# A nanobody against a Micromonospora nucleotidyl transferase domain

The starting design was a 112-residue nanobody, modelled against a helix and neighbouring strand of a polymerase nucleotidyl transferase domain-containing protein from Micromonospora sp. TSRI0369.

Target: MTISGMKRQRAALLVEQFLERLDQLQDEWPLRLVTEVCVFGSFARGAPEPADVDLDIEFDGTDWQFASERAQALSAGRDPHGDLRRPLVGRTRGCQLVYNMRARADFDLTLL

Starting nanobody: EVQLVESGGGLVQAGGSLRLSCVASGIGANLDSMAWYRQPPGNERDWVATILPRVTVYADSVKGRFTVSRDNAKNTLYLQMNSLEPEDTATYYCWDRRKDIWGQGTLVTVSS

Backbone model:
Amino acid sequence: MTISGMKRQRAALLVEQFLERLDQLQDEWPLRLVTEVCVFGSFARGAPEPADVDLDIEFDGTDWQFASERAQALSAGRDPHGDLRRPLVGRTRGCQLVYNMRARADFDLTLL
Amino acid sequence: EVQLVESGGGLVQAGGSLRLSCVASGIGANLDSMAWYRQPPGNERDWVATILPRVTVYADSVKGRFTVSRDNAKNTLYLQMNSLEPEDTATYYCWDRRKDIWGQGTLVTVSS
Repeated sequence: MTISGMKRQRAALLVEQFLERLDQLQDEWPLRLVTEVCVFGSFARGAPEPADVDLDIEFDGTDWQFASERAQALSAGRDPHGDLRRPLVGRTRGCQLVYNMRARADFDLTLL
Repeated sequence: EVQLVESGGGLVQAGGSLRLSCVASGIGANLDSMAWYRQPPGNERDWVATILPRVTVYADSVKGRFTVSRDNAKNTLYLQMNSLEPEDTATYYCWDRRKDIWGQGTLVTVSS
């Protein structure tokens, strides 16, 4: 038993809720820029009681309008990825989102 | 009504490969929002991957080894499984997420 873990069934429910929101909203701005999502961490490795659900949201970072909006949010002290995060997870606890982790780590991103 | 039929399971040695198929048929069948799940012997059904119109999502434990694809002309969803390990032994199910329809499953057994 882990003090901070959740049951695997609850983690799976969080993933399904995320996917349902993405399915419903993927044609809307800015979510239509999302190209891939990877679920990683202890849940993805099969842990019976993962601490959270870790999600890497890959999106087209070269879109000038969204880059401008992210820079403006950052300058105002707001979450530059909030327009991606809020529609996908809202205030749901247990999901940890990172952005474009594969693009920065791989350097061999030919999708752009 | 929509039906899903999986095939391609079997016995394979560790390190081997298999390709699973899921054929969708019936009025209204489509592959826009599909998932693969697996149920190891004596365990609960566990998520493997989801394919949406624009985005594919993998569990990290299978990423790089498993690839989901679809052939809309054949109404067939595929799961290409490479570098199989004994821990991949399970009954694999396809799921139409939008219609909440499951296939019957196909058994994959990976021996060491």

Its CDR2 paired backbone to backbone with the target's strand at Val37 and Val39, and laid hydrophobic side chains against the helix at Leu19 and Leu22. CDR3 arginines met the helix's Glu16, Glu20 and Asp23. Numbering is sequential, not an antibody scheme. All structures were computed, and binding changes reflect a prediction model's assessment of each interface, not measurements.

## Step 1: Leu52His

For binding to the target, Leu52His was predicted to be detrimental. This CDR2 leucine had rested against the target's Leu22 and Asp23; with histidine, the nanobody could not be placed reliably. A polar ring probably suited that partly greasy spot poorly.

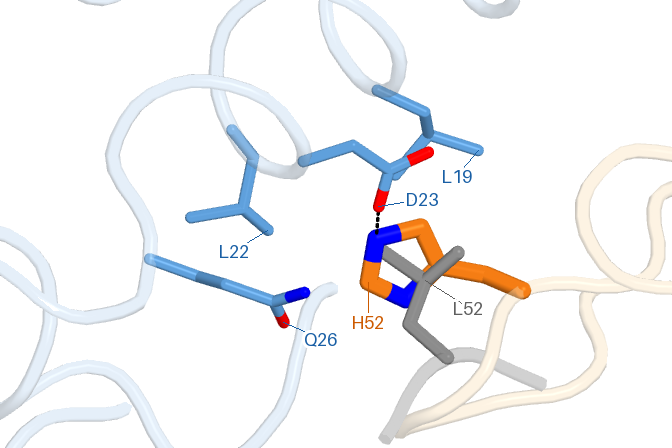
Leu52His near the target's Leu22 and Asp23, with the old side chain gray, the new one orange and target residues blue. Throughout, dashed lines are the polar contacts of just the one model drawn; a bond that most other predictions lack is treated as absent in the text.

## Step 2: Ser33Phe

As for Ser33Phe, the binder ended up binding worse in the prediction. The CDR1 serine had hydrogen-bonded to the target's Asp23. Phenylalanine offered bulk and no hydroxyl, and the pose became uncertain.

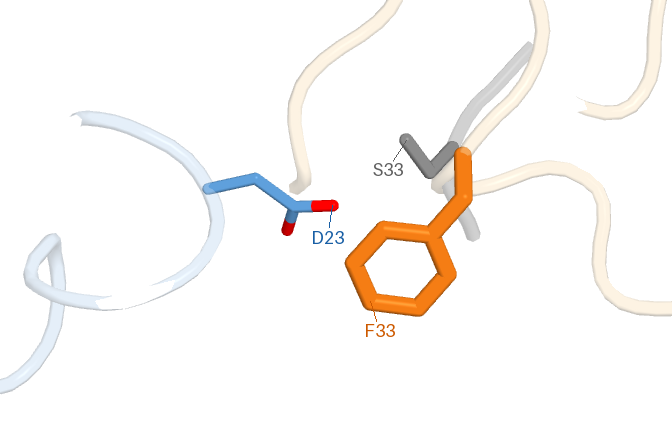
Ser33Phe, laid onto the earlier pose, beside the target's Asp23.

## Step 3: Thr56Phe

Thr56Phe yielded a tighter predicted binder and became the running best. This CDR2 position kept its backbone hydrogen bond with the target's Val37 and added one with Thr35, while the binder's Tyr58 came against the target's Glu36. The benefit may have come from longer strand pairing, since the ring itself showed no packing contact.

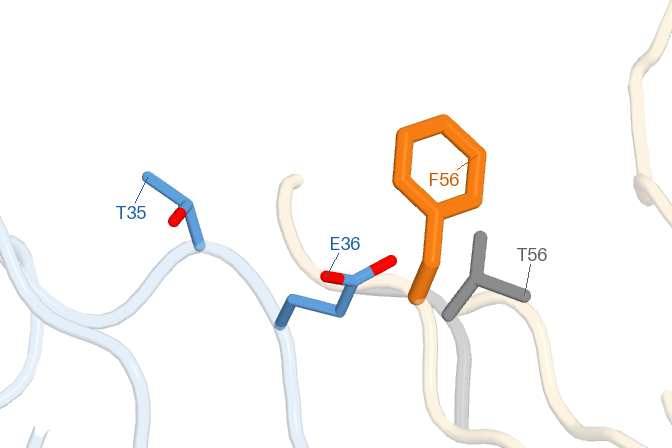
Thr56Phe with the target's Thr35 and Glu36.

## Step 4: Ser33Thr

The Ser33Thr variant was predicted to bind worse and was dropped. Threonine retained a hydroxyl that might have reached the target's Asp23 as serine's did, yet no dependable pose emerged. Perhaps even an extra methyl was too much here.

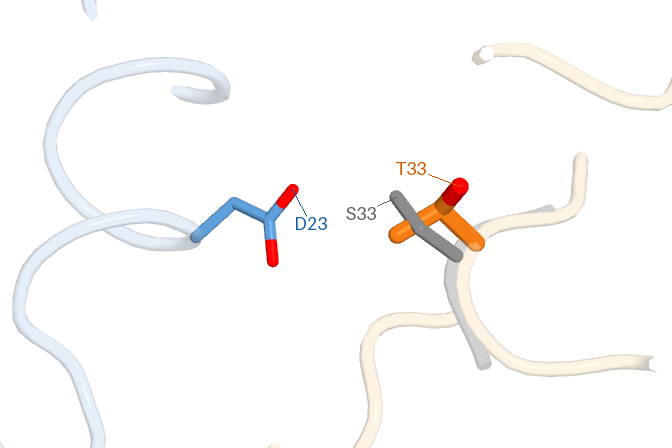
Ser33Thr beside the target's Asp23.

## Step 5: Pro53Arg

The model's verdict on Pro53Arg was improved binding, and the swap was carried forward. Proline in CDR2 had simply touched the target's Gln26. Arginine kept that contact, added a backbone hydrogen bond to it, and formed a salt bridge with the target's Asp27. These apparently outweighed the framework's lost salt bridges to the target's Arg8 and Arg102.

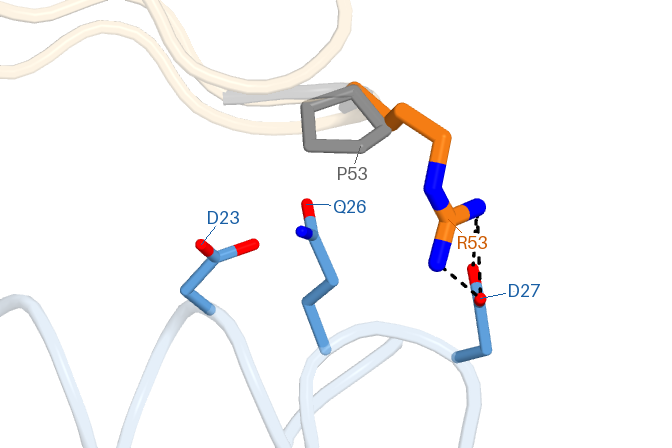
Pro53Arg with the target's Asp23, Gln26 and Asp27.

## Step 6: Arg54Tyr

For target binding, Arg54Tyr was computed to be harmful, and arginine stayed. Tyrosine preserved this CDR2 position's contacts with the target's Gln26, but traded the salt bridge to Asp27 for packing and a hydrogen bond. That acidic loop seemed to prefer a charged partner.

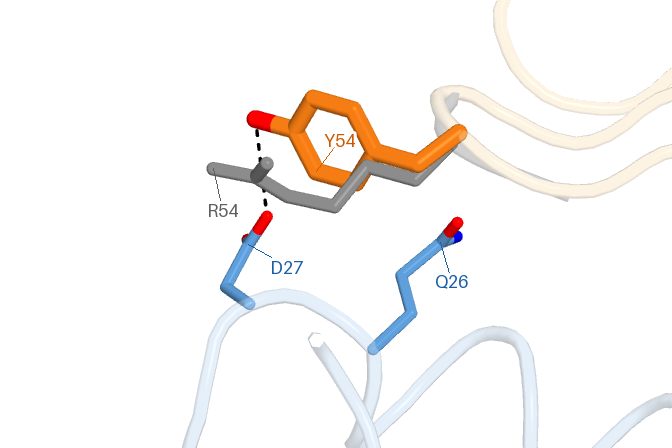
Arg54Tyr with the target's Gln26 and Asp27.

## Step 7: Val57Ala

With Val57Ala, the binder ended up with far better predicted binding, making this the running best. The CDR2 valine had touched the target's Leu19 and Val37; alanine reached only Val37. However, the binder's Trp47 now met Leu19, and its Tyr37 and Trp95 regained contact with the target's Glu16. The smaller side chain plausibly let the surrounding surface settle against the helix.

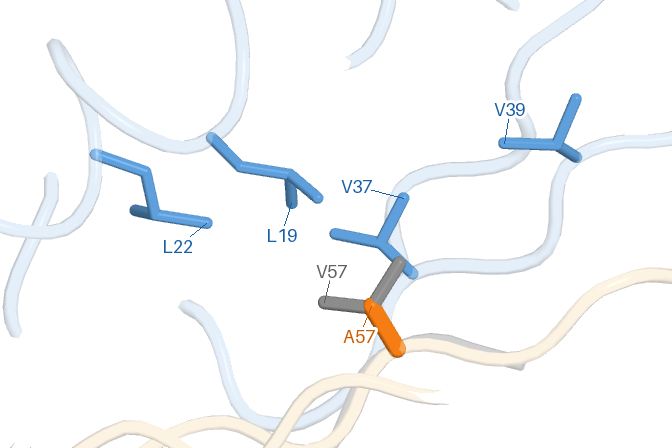
Val57Ala among the target's Leu19, Leu22, Val37 and Val39.

## Step 8: Arg98Gln

Arg98Gln yielded a binder predicted to match the running best, which stood. The CDR3 arginine had formed a salt bridge with the target's Asp23, whereas glutamine only grazed it. That bridge apparently contributed little.

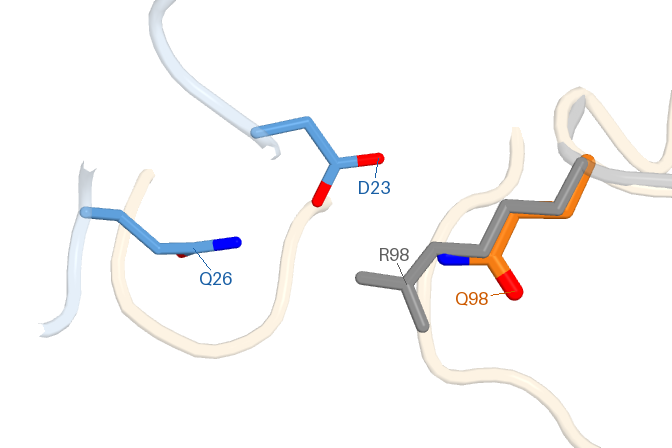
Arg98Gln near the target's Asp23 and Gln26.

## Step 9: Tyr58Phe

The Tyr58Phe variant brought neither gain nor loss in modelled binding and was set aside. Without its hydroxyl, this CDR2 residue lost contact with the target's Glu36 but kept its backbone bonds to Val37 and Val39, which probably mattered more.

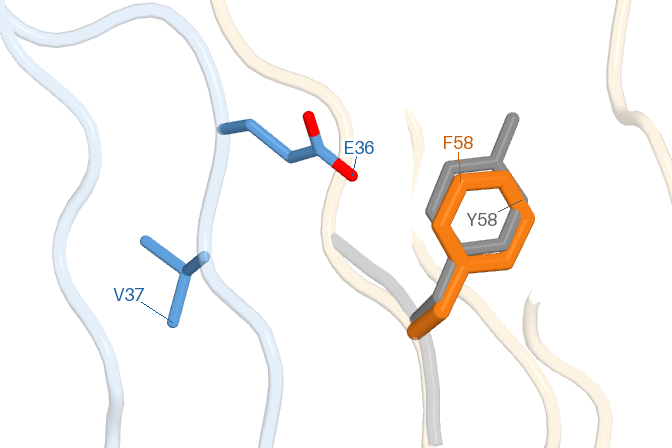
Tyr58Phe beside the target's Glu36 and Val37.

## Step 10: Arg98Asn

The prediction for Arg98Asn was essentially unaltered binding, so arginine remained. Asparagine gave up the salt bridge and scarcely reached the target's Asp23. The binder's neighbouring Arg97 may have been enough to satisfy that acid.

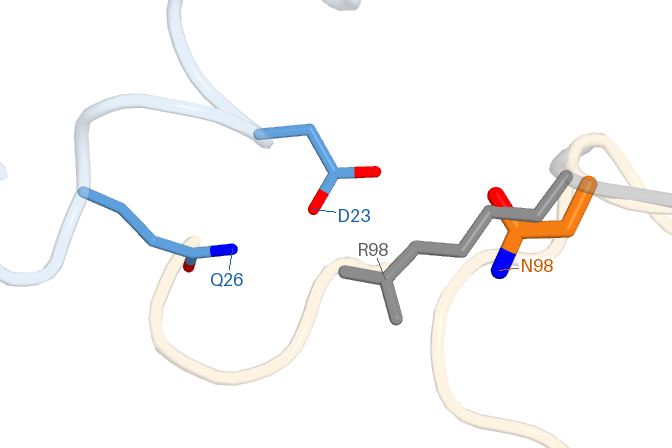
Arg98Asn near the target's Asp23 and Gln26.

## Step 11: Val55Ile

For binding, Val55Ile was predicted to be neutral and was not kept. Like valine, isoleucine nestled from CDR2 against the target's Leu22, Val34 and Thr35, though it lost Glu36. Either branched hydrophobic residue seemed adequate between helix and strand.

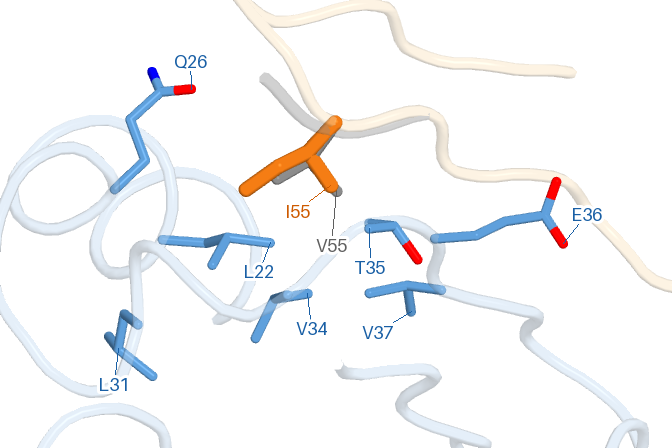
Val55Ile among the target's Leu22, Val34, Thr35 and Glu36.

## Step 12: Arg97Leu

As for Arg97Leu, predicted binding ended up far worse. This CDR3 arginine had made salt bridges with the target's Glu16, Glu20 and Asp23. Leucine could offer those acids no charge, which likely explains why the model no longer settled on a pose.

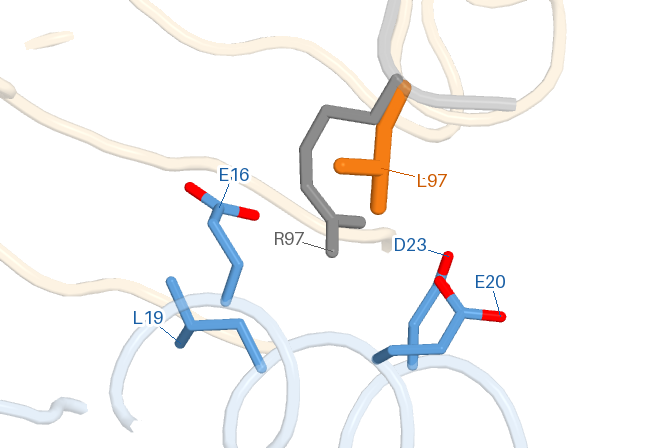
Arg97Leu, laid onto the earlier pose, facing the target's Glu16, Glu20 and Asp23.

## Step 13: Leu52Thr

Leu52Thr yielded a much looser binder in the model and was discarded. Threonine still touched the target's Asp23 and gained a hydrogen bond to Gln26, but no longer reached Leu22. The polar bond was apparently poor compensation for hydrophobic contact.

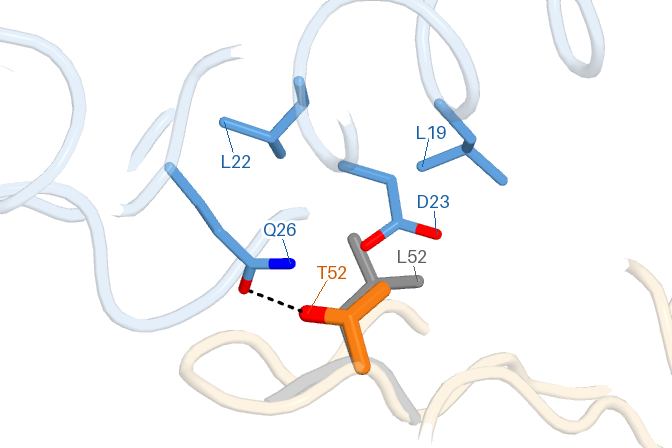
Leu52Thr with the target's Leu22, Asp23 and Gln26.

## Step 14: Leu52Ser

The Leu52Ser variant was expected to bind far worse and was dropped. Leucine's fit against the target's Leu22 and Asp23 gave way to an uncertain pose. Together with histidine and threonine, serine suggested that this position needed a sizeable nonpolar side chain.

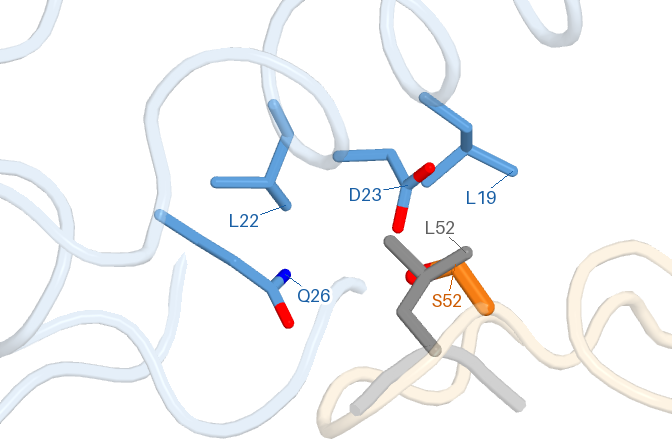
Leu52Ser with the target's Leu22, Asp23 and Gln26.

## Step 15: Tyr58Trp

The model's reading of Tyr58Trp was unchanged binding, so tyrosine stayed. Tryptophan kept the strand pairing, added a hydrogen bond to the target's Glu36 and touched Cys38. Meanwhile the binder's Lys63 lost its Glu36 salt bridge and Cys38 contact, perhaps cancelling any benefit.

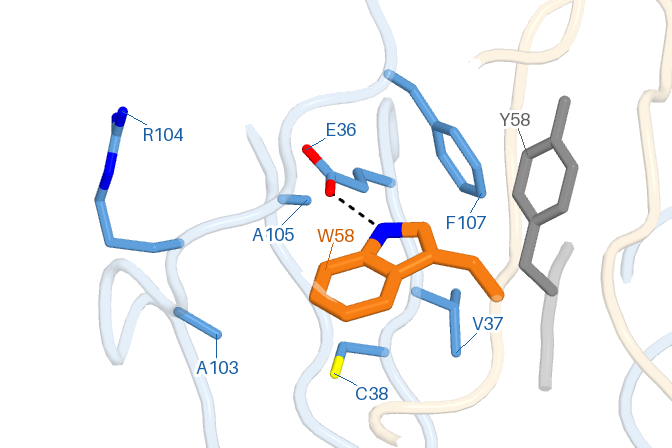
Tyr58Trp along the target's Glu36, Val37 and Cys38.

## Step 16: Arg98Gly

For target binding, Arg98Gly was computed to be neutral and was not adopted. Glycine forfeited the salt bridge to the target's Asp23 and made no lasting contact, suggesting that this side chain was dispensable.

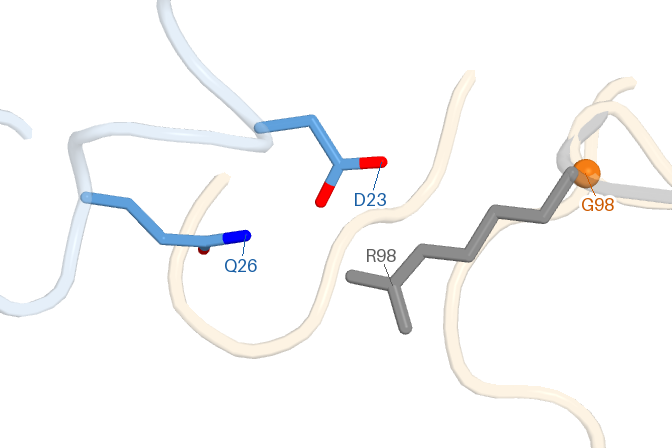
Arg98Gly near the target's Asp23 and Gln26.

## The final design

The overall best carried Pro53Arg/Thr56Phe/Val57Ala, all in CDR2. Its interface was confidently modelled, and its predicted binding was far better than the start's.

Final nanobody: EVQLVESGGGLVQAGGSLRLSCVASGIGANLDSMAWYRQPPGNERDWVATILRRVFAYADSVKGRFTVSRDNAKNTLYLQMNSLEPEDTATYYCWDRRKDIWGQGTLVTVSS

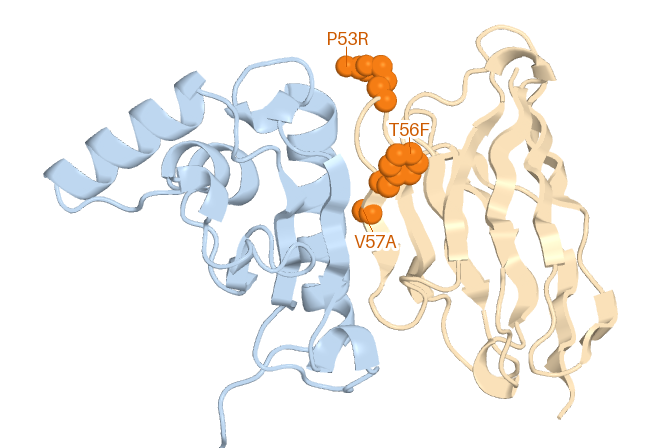
The final complex, with the target pale blue, the binder pale orange and the changed side chains as orange spheres.

## What this target wants

The predictions favored a CDR2 paired with the target's strand from Thr35 to Val39. On the binder, that meant phenylalanine at 56, a small alanine at 57 and any of the aromatics tried at 58. The target's Leu22 was best met by leucine at binder position 52, alongside valine or isoleucine at 55.

Around that core, the predictions favored arginine at binder position 97 for the acidic helix, arginines at 53 and 54 for the target's Asp27, and serine at 33 for its Asp23. Binder position 98 tolerated every replacement tried. The swaps to avoid were polar residues at 52, larger ones at 33, and loss of charge at 54 or 97.